# Building a minibinder around an exposed proline

A proline sits on a strand of our target, offering its rigid, nonpolar ring to any aromatic side chain that can lie against it. The target is a putative Se/S carrier protein-like domain-containing protein from Sporomusaceae, and the sequence here may be a single domain of it. The design is a 76-residue minibinder.

Target sequence: MTAGVKSSGTEHYDWLISFASVHQAIKAEKILVQAGIKVTAMPTPREIDISCGQCLLIAAGDEAAAFKLFAAGQVRWAKLYRRTLAQGPGGPVKIYERVSENTQL

Starting binder: SDFFKSNKEMIEAYRNLFERWILMGEFFGSFEDYKAMVRKQVDAVIANFPLSEEDKREIERVYREVAEEYKRRYLQ

That proline is Pro43, and the binder's Trp21, Met24, Phe27 and Phe28 gather around it. Nearby target loops carry Arg46 and Cys52, while a target helix presents Val22, His23, Ile26, Lys27, Glu29 and Lys30.

Nothing here is measured: the structures and the effects on binding all come from computational prediction. In each round, a script changes the best design so far, the incumbent, and the variant takes over only if it compares favorably.

## Round 1: Binder positions 3 and 21

Changing phenylalanine 3 to aspartate and tryptophan 21 to serine is predicted to weaken binding greatly. In the incumbent, Phe3 reaches from a loop to the target's Lys27. Trp21, on the binder's first helix, covers target Pro43 and hydrogen-bonds to target Gln54. With both aromatic side chains gone, the binder cannot be placed reliably, and either loss could be responsible.

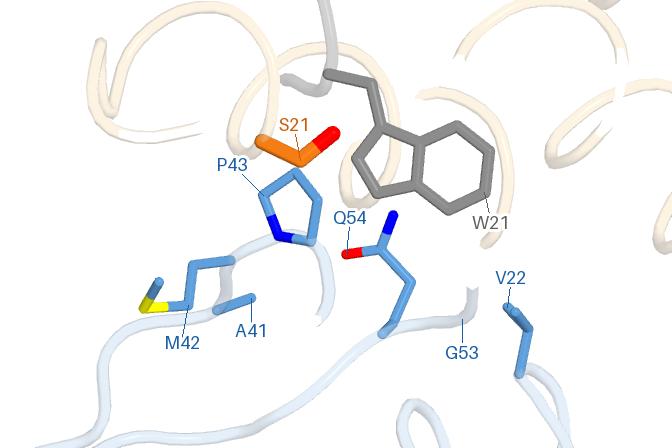
Tryptophan 21 to serine, with the old side chain in gray, the new one in orange, and target residues including Pro43 and Gln54 in blue. Each close-up shows one of several predicted models, with close polar atoms joined by dashes; the text counts only contacts that most of the models share.

## Round 2: Binder positions 13 and 24

Alanine 13 to phenylalanine, together with methionine 24 to glutamate, is strongly disfavored by the calculation. Ala13 only grazes the target's Ile26, while Met24 lies across its Met42 and Pro43. The variant has no dependable docked structure. Crowding at 13 and a charge against nonpolar surface at 24 are both plausible causes.

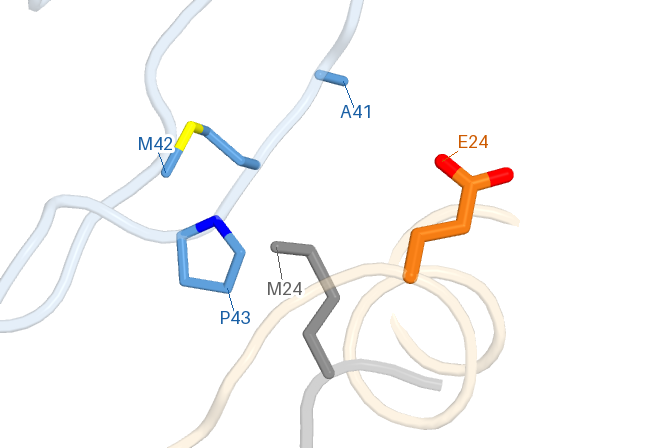
Methionine 24 to glutamate, overlaid on the incumbent's pose beside target Ala41, Met42 and Pro43.

## Round 3: Binder position 49

On its own, phenylalanine 49 to valine is expected to reduce affinity. The phenylalanine extends from a loop to rest against the target's His23, which the shorter valine hardly reaches. Being hydrophobic is apparently not enough here without the length or flat face of a ring.

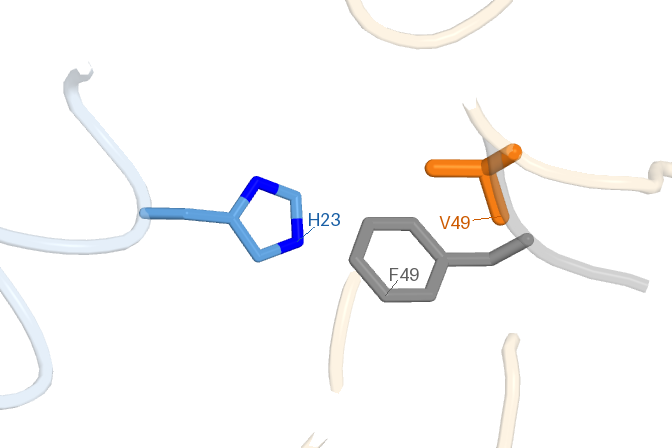
Phenylalanine 49 to valine, next to target His23.

## Round 4: Binder positions 17 and 37

Leucine 17 to tyrosine and methionine 37 to valine are together predicted to be very harmful. Leu17 fits against the target's Ile26 and Gln54, and Met37, on the binder's second helix, meets target Cys52. Tyrosine may be too bulky, or valine too short and poorly suited to a helix, but the variant's placement is too uncertain to tell.

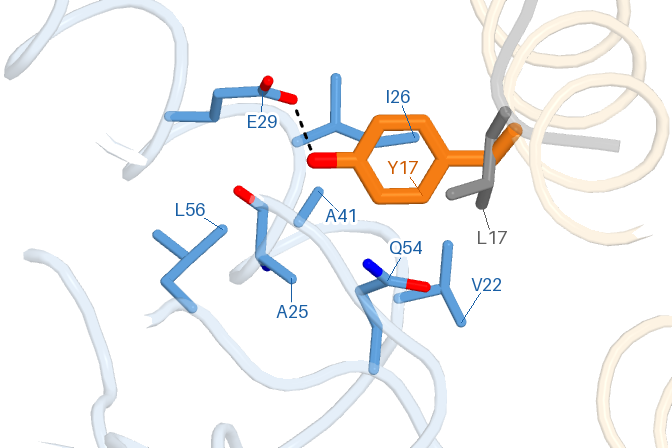
Leucine 17 to tyrosine, among target residues including Val22, Ile26 and Gln54.

## Round 5: Binder positions 13 and 17

Next come alanine 13 to valine and leucine 17 to glutamine, a pair expected to reduce affinity sharply. Both positions face the target's Ile26 from the first helix, and no convincing complex emerges once they change. Glutamine puts a polar amide into a largely greasy contact, although the branched valine may share the blame.

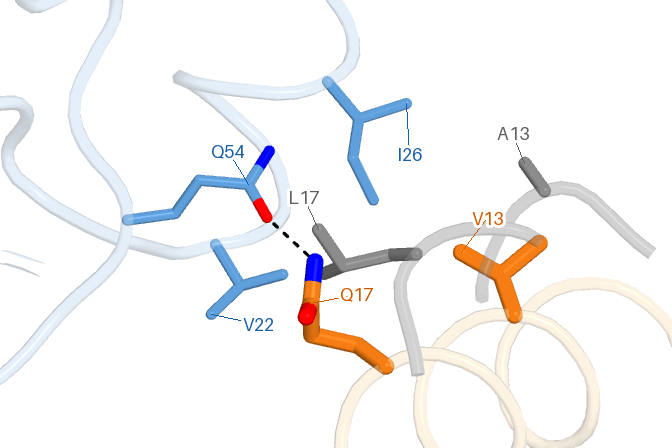
Leucine 17 to glutamine and alanine 13 to valine, with target Val22, Ile26 and Gln54.

## Round 6: Binder position 27

Phenylalanine 27 to glutamate is predicted to weaken binding severely. The incumbent's ring leans on the target's Pro43, while its backbone hydrogen-bonds to target Arg46. Glutamate might seem a natural partner for that arginine, yet this change alone leaves the docking unresolved. The ring's cover over the proline probably matters more than a possible charge pair.

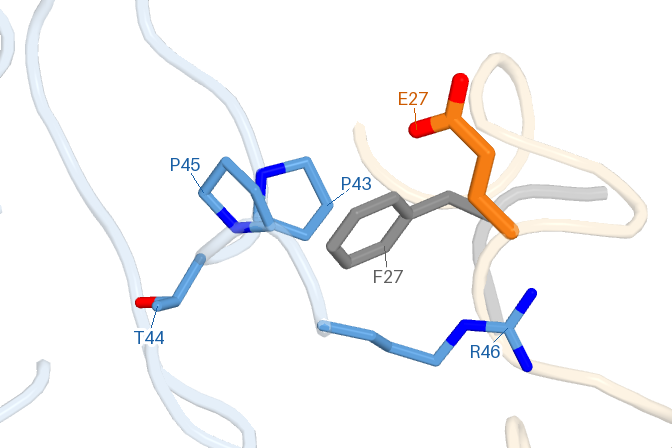
Phenylalanine 27 to glutamate, superimposed on the incumbent's pose near target Pro43, Pro45 and Arg46.

## Round 7: Binder positions 4 and 14

With phenylalanine 4 to threonine and tyrosine 14 to phenylalanine, the design is heavily disfavored by the calculation. Both original rings cover the target helix, Phe4 at its His23 and Ile26, and Tyr14 at its Val22 and Ile26. The variant gives no trustworthy contacts. Losing a ring looks more drastic than losing a hydroxyl, but the effects cannot be separated.

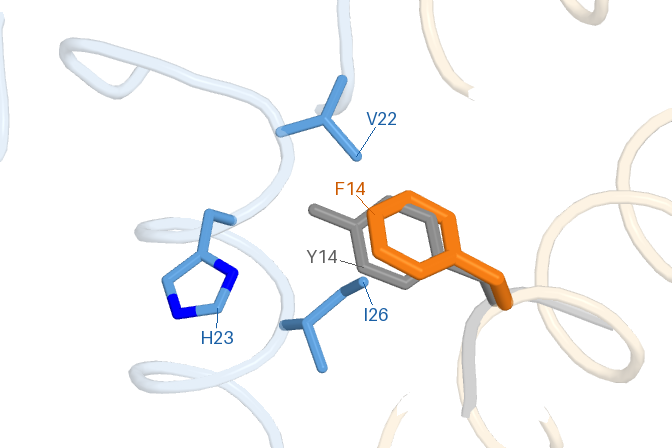
Tyrosine 14 to phenylalanine, overlaid on the incumbent's pose with target Val22, His23 and Ile26.

## Round 8: Binder positions 4 and 27

Combining phenylalanine 4 to aspartate with phenylalanine 27 to leucine is expected to reduce affinity substantially. Aspartate would bring charge beside the target's Ile26, and leucine would offer no flat face to its Pro43. The binder's position becomes uncertain, leaving open whether leucine alone would be tolerated.

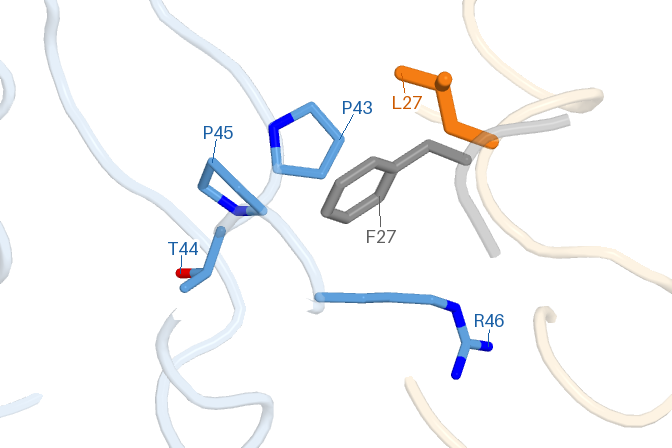
Phenylalanine 27 to leucine, beside target Pro43, Thr44, Pro45 and Arg46.

## Round 9: Binder positions 24 and 28

Methionine 24 to tyrosine plus phenylalanine 28 to glutamate is predicted to be highly harmful. In the incumbent, both loop residues help enclose the target's Pro43, whereas the variant finds no clear fit. A new ring at 24 may fail to replace the one lost at 28, or may itself get in the way.

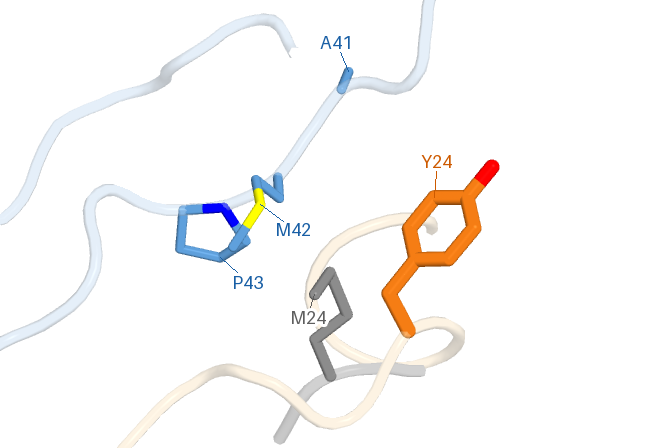
Methionine 24 to tyrosine, laid over the incumbent's pose at target Ala41, Met42 and Pro43.

## Round 10: Binder positions 3 and 41

Changing phenylalanine 3 to glycine and glutamine 41 to aspartate is predicted to weaken binding. Glycine removes the side chain that meets the target's Lys27, and aspartate puts a shorter, charged group where Gln41 touches target Val22. Either could matter, and the new contacts cannot be read with confidence. The starting design remains the incumbent.

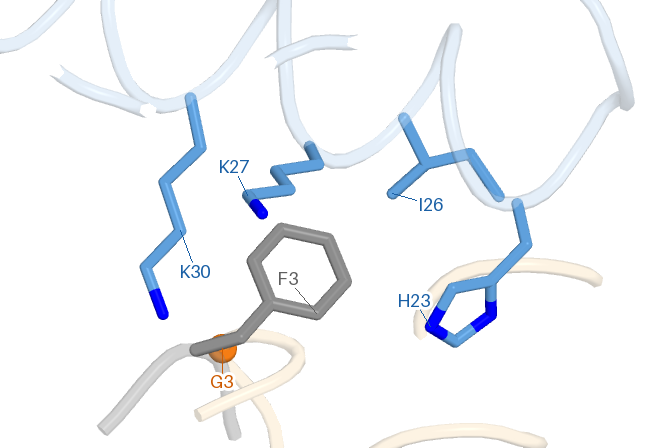
Phenylalanine 3 to glycine, with target His23, Ile26, Lys27 and Lys30.

## Round 11: Binder position 37

Methionine 37 to arginine is expected to enhance affinity greatly. Arginine keeps methionine's contact with the target's Cys52 and adds a hydrogen bond to the backbone of target Thr44. The binder's Gln41 also gains a hydrogen bond, to the backbone of that same cysteine.

Arginine seems to suit this spot because its long stem preserves the packing while its tip donates a hydrogen bond. Those benefits apparently outweigh the nearby positive charge of the target's Arg46. This variant becomes the incumbent, carrying Arg37 forward.

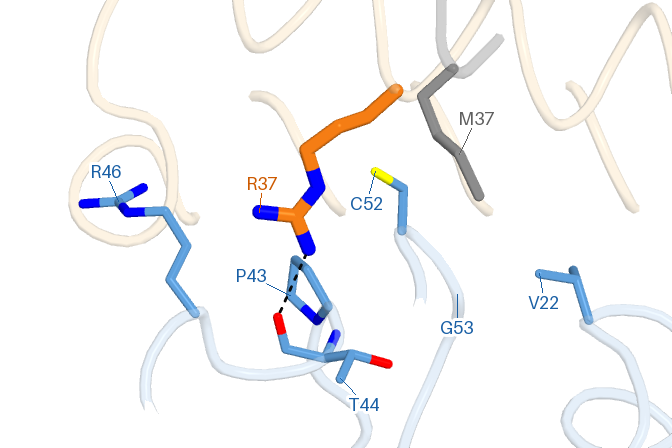
Methionine 37 to arginine, among target residues including Thr44, Arg46 and Cys52.

## Round 12: Binder positions 20 and 21

Arginine 20 to isoleucine, paired with tryptophan 21 to serine, is strongly disfavored by the calculation. The first change removes a salt bridge to the target's Glu29, and the second removes the indole linking its Pro43 and Gln54. As in round 1, a variant with Ser21 cannot be docked convincingly. That makes tryptophan's loss a suspect, though neither round isolates it.

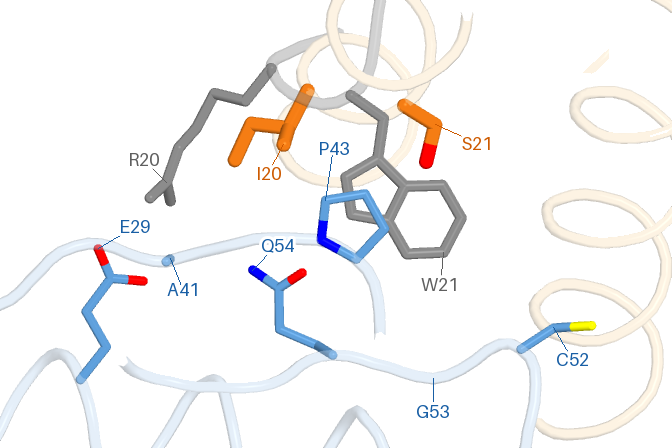
Tryptophan 21 to serine and arginine 20 to isoleucine, overlaid on the incumbent's pose near target Glu29, Pro43 and Gln54.

## Round 13: Binder positions 28 and 41

Together, phenylalanine 28 to aspartate and glutamine 41 to glutamate are predicted to weaken binding markedly. Asp28 trades contact with the target's Pro43 for a salt bridge to its Arg46. Glu41 still touches target Val22 but loses the hydrogen bond to the target backbone at Cys52, perhaps because a carboxylate cannot donate one.

Elsewhere, binder Leu17 loses contact with target Ile26, and binder Phe27 with target Met42. The new salt bridge appears to be poor compensation.

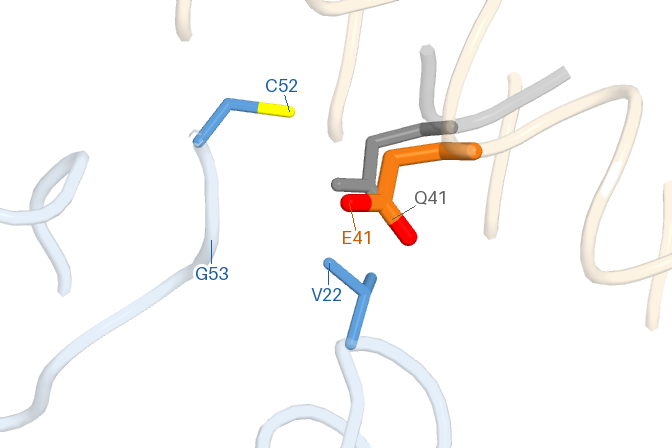
Glutamine 41 to glutamate, beside target Val22, Cys52 and Gly53.

## Round 14: Binder position 33

Aspartate 33 to serine is predicted to be very harmful. From the second helix, Asp33 forms a salt bridge with the target's Arg46, which serine merely brushes. Binder Leu17 also slips away from target Ile26. The aspartate may be especially useful because it offsets the positive charge where the binder's Arg37 approaches the target's arginine.

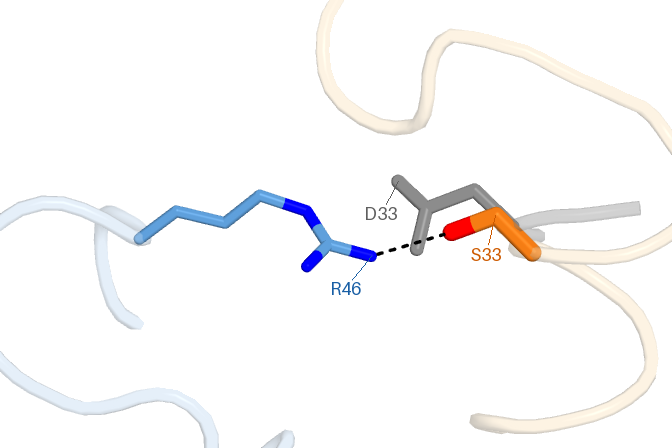
Aspartate 33 to serine, next to target Arg46.

## Round 15: Binder position 3

For phenylalanine 3 to serine, the expectation is a large reduction in affinity. The incumbent's ring lies against the target's Lys27 and Lys30, while serine makes no lasting contact. Lysines have long hydrocarbon stems beneath their charged tips, which probably explains why an aromatic ring suits this seemingly polar patch. Unlike rounds 1 and 10, this round isolates the cost of losing Phe3.

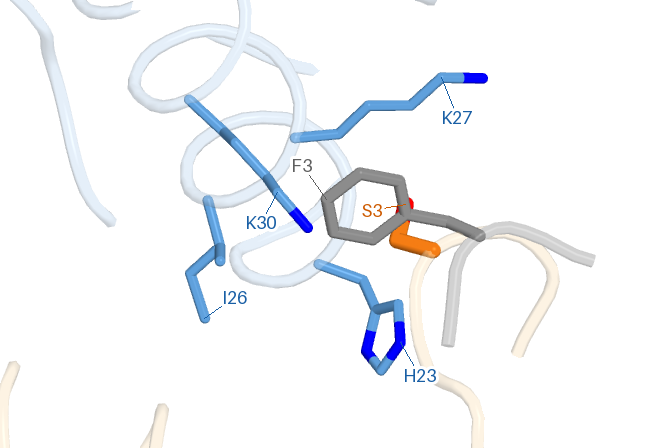
Phenylalanine 3 to serine, with target residues including Lys27 and Lys30.

## Round 16: Binder positions 24 and 34

Methionine 24 to glutamine and tyrosine 34 to phenylalanine are together predicted to strengthen binding. Gln24 gives up contact with the target's Met42, stays against its Pro43 and hydrogen-bonds to its backbone at Ala41. Position 34, on the second helix, has no persistent target contact before or after. Meanwhile, binder Lys40 gains a hydrogen bond to the backbone of target Ser51.

The new hydrogen bonds offer a likely explanation, but Phe34 could contribute indirectly. Both changes join Arg37 in the new incumbent.

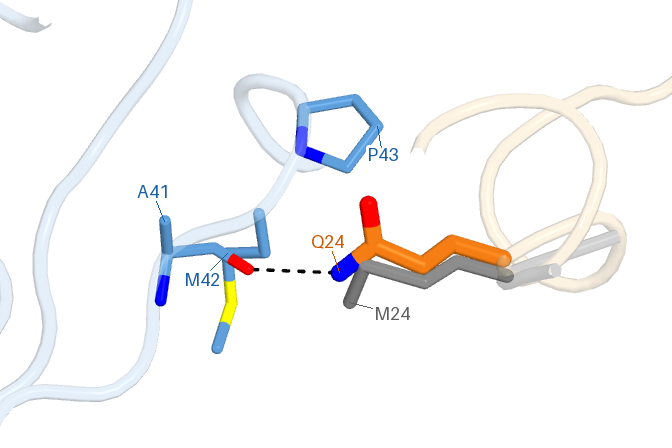
Methionine 24 to glutamine, beside target Ala41, Met42 and Pro43.

## Round 17: Binder position 24

Glutamine 24 to leucine is heavily disfavored by the calculation. Leucine touches the target's Met42 and Pro43, much as methionine does, but its side chain cannot hydrogen-bond to target Ala41. Since Phe34 is unchanged, the comparison suggests that glutamine's amide is valuable, although leucine's branched shape may also fit less well. Gln24 stays.

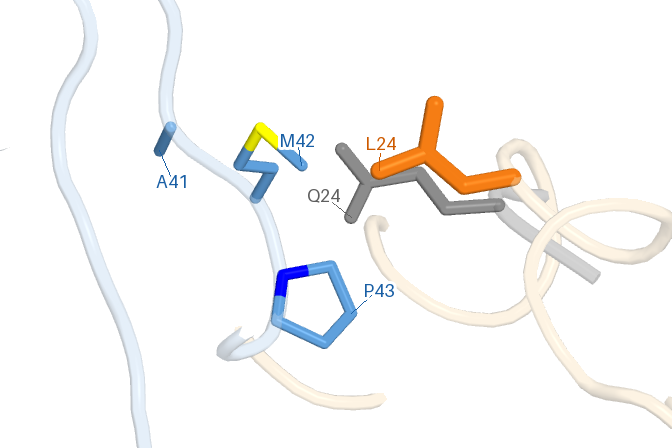
Glutamine 24 to leucine, beside target Ala41, Met42 and Pro43.

## What this target wants from a binder

The best design comes from round 16 and carries methionine 24 to glutamine, tyrosine 34 to phenylalanine and methionine 37 to arginine. It is predicted to bind much more strongly than the starting design, and its interface is modelled with confidence.

Final binder: SDFFKSNKEMIEAYRNLFERWILQGEFFGSFEDFKARVRKQVDAVIANFPLSEEDKREIERVYREVAEEYKRRYLQ

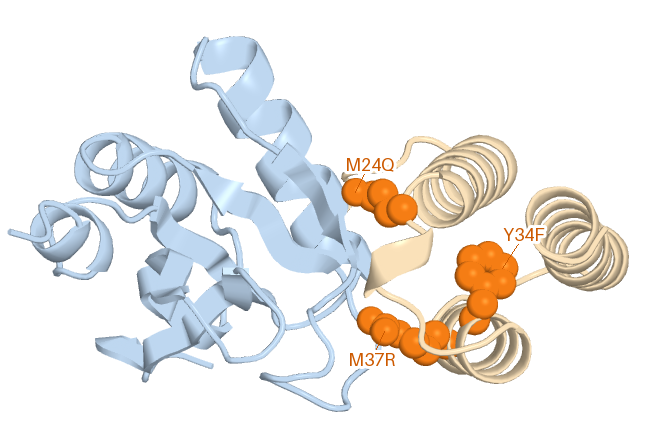
The final complex, with the target in pale blue, the binder in pale orange and side chains that differ from the start as orange spheres.

The predictions favor aromatic cover around the target's Pro43, supplied by the binder's Trp21, Phe27 and Phe28. Along the target helix, they favor large, mostly nonpolar side chains: the binder's Phe3, Phe4, Tyr14, Leu17 and Phe49. Single changes support Phe3, Phe27 and Phe49 directly, while the case for the others rests on contacts and paired changes.

Around this packing, the calculation prefers long polar side chains that reach the target's backbone. The binder's Arg37, Gln24 and Lys40 hydrogen-bond to the target's Thr44, Ala41 and Ser51, respectively. An acidic side chain at binder position 33 is favored opposite target Arg46. The best design also keeps its Arg20 paired with target Glu29 and its neutral Gln41 against target Val22, though neither is tested alone.

The predictions argue against shrinking the interface rings, replacing nonpolar contacts with acidic groups even when a salt bridge results, and exchanging the amide at binder position 24 for a purely greasy side chain.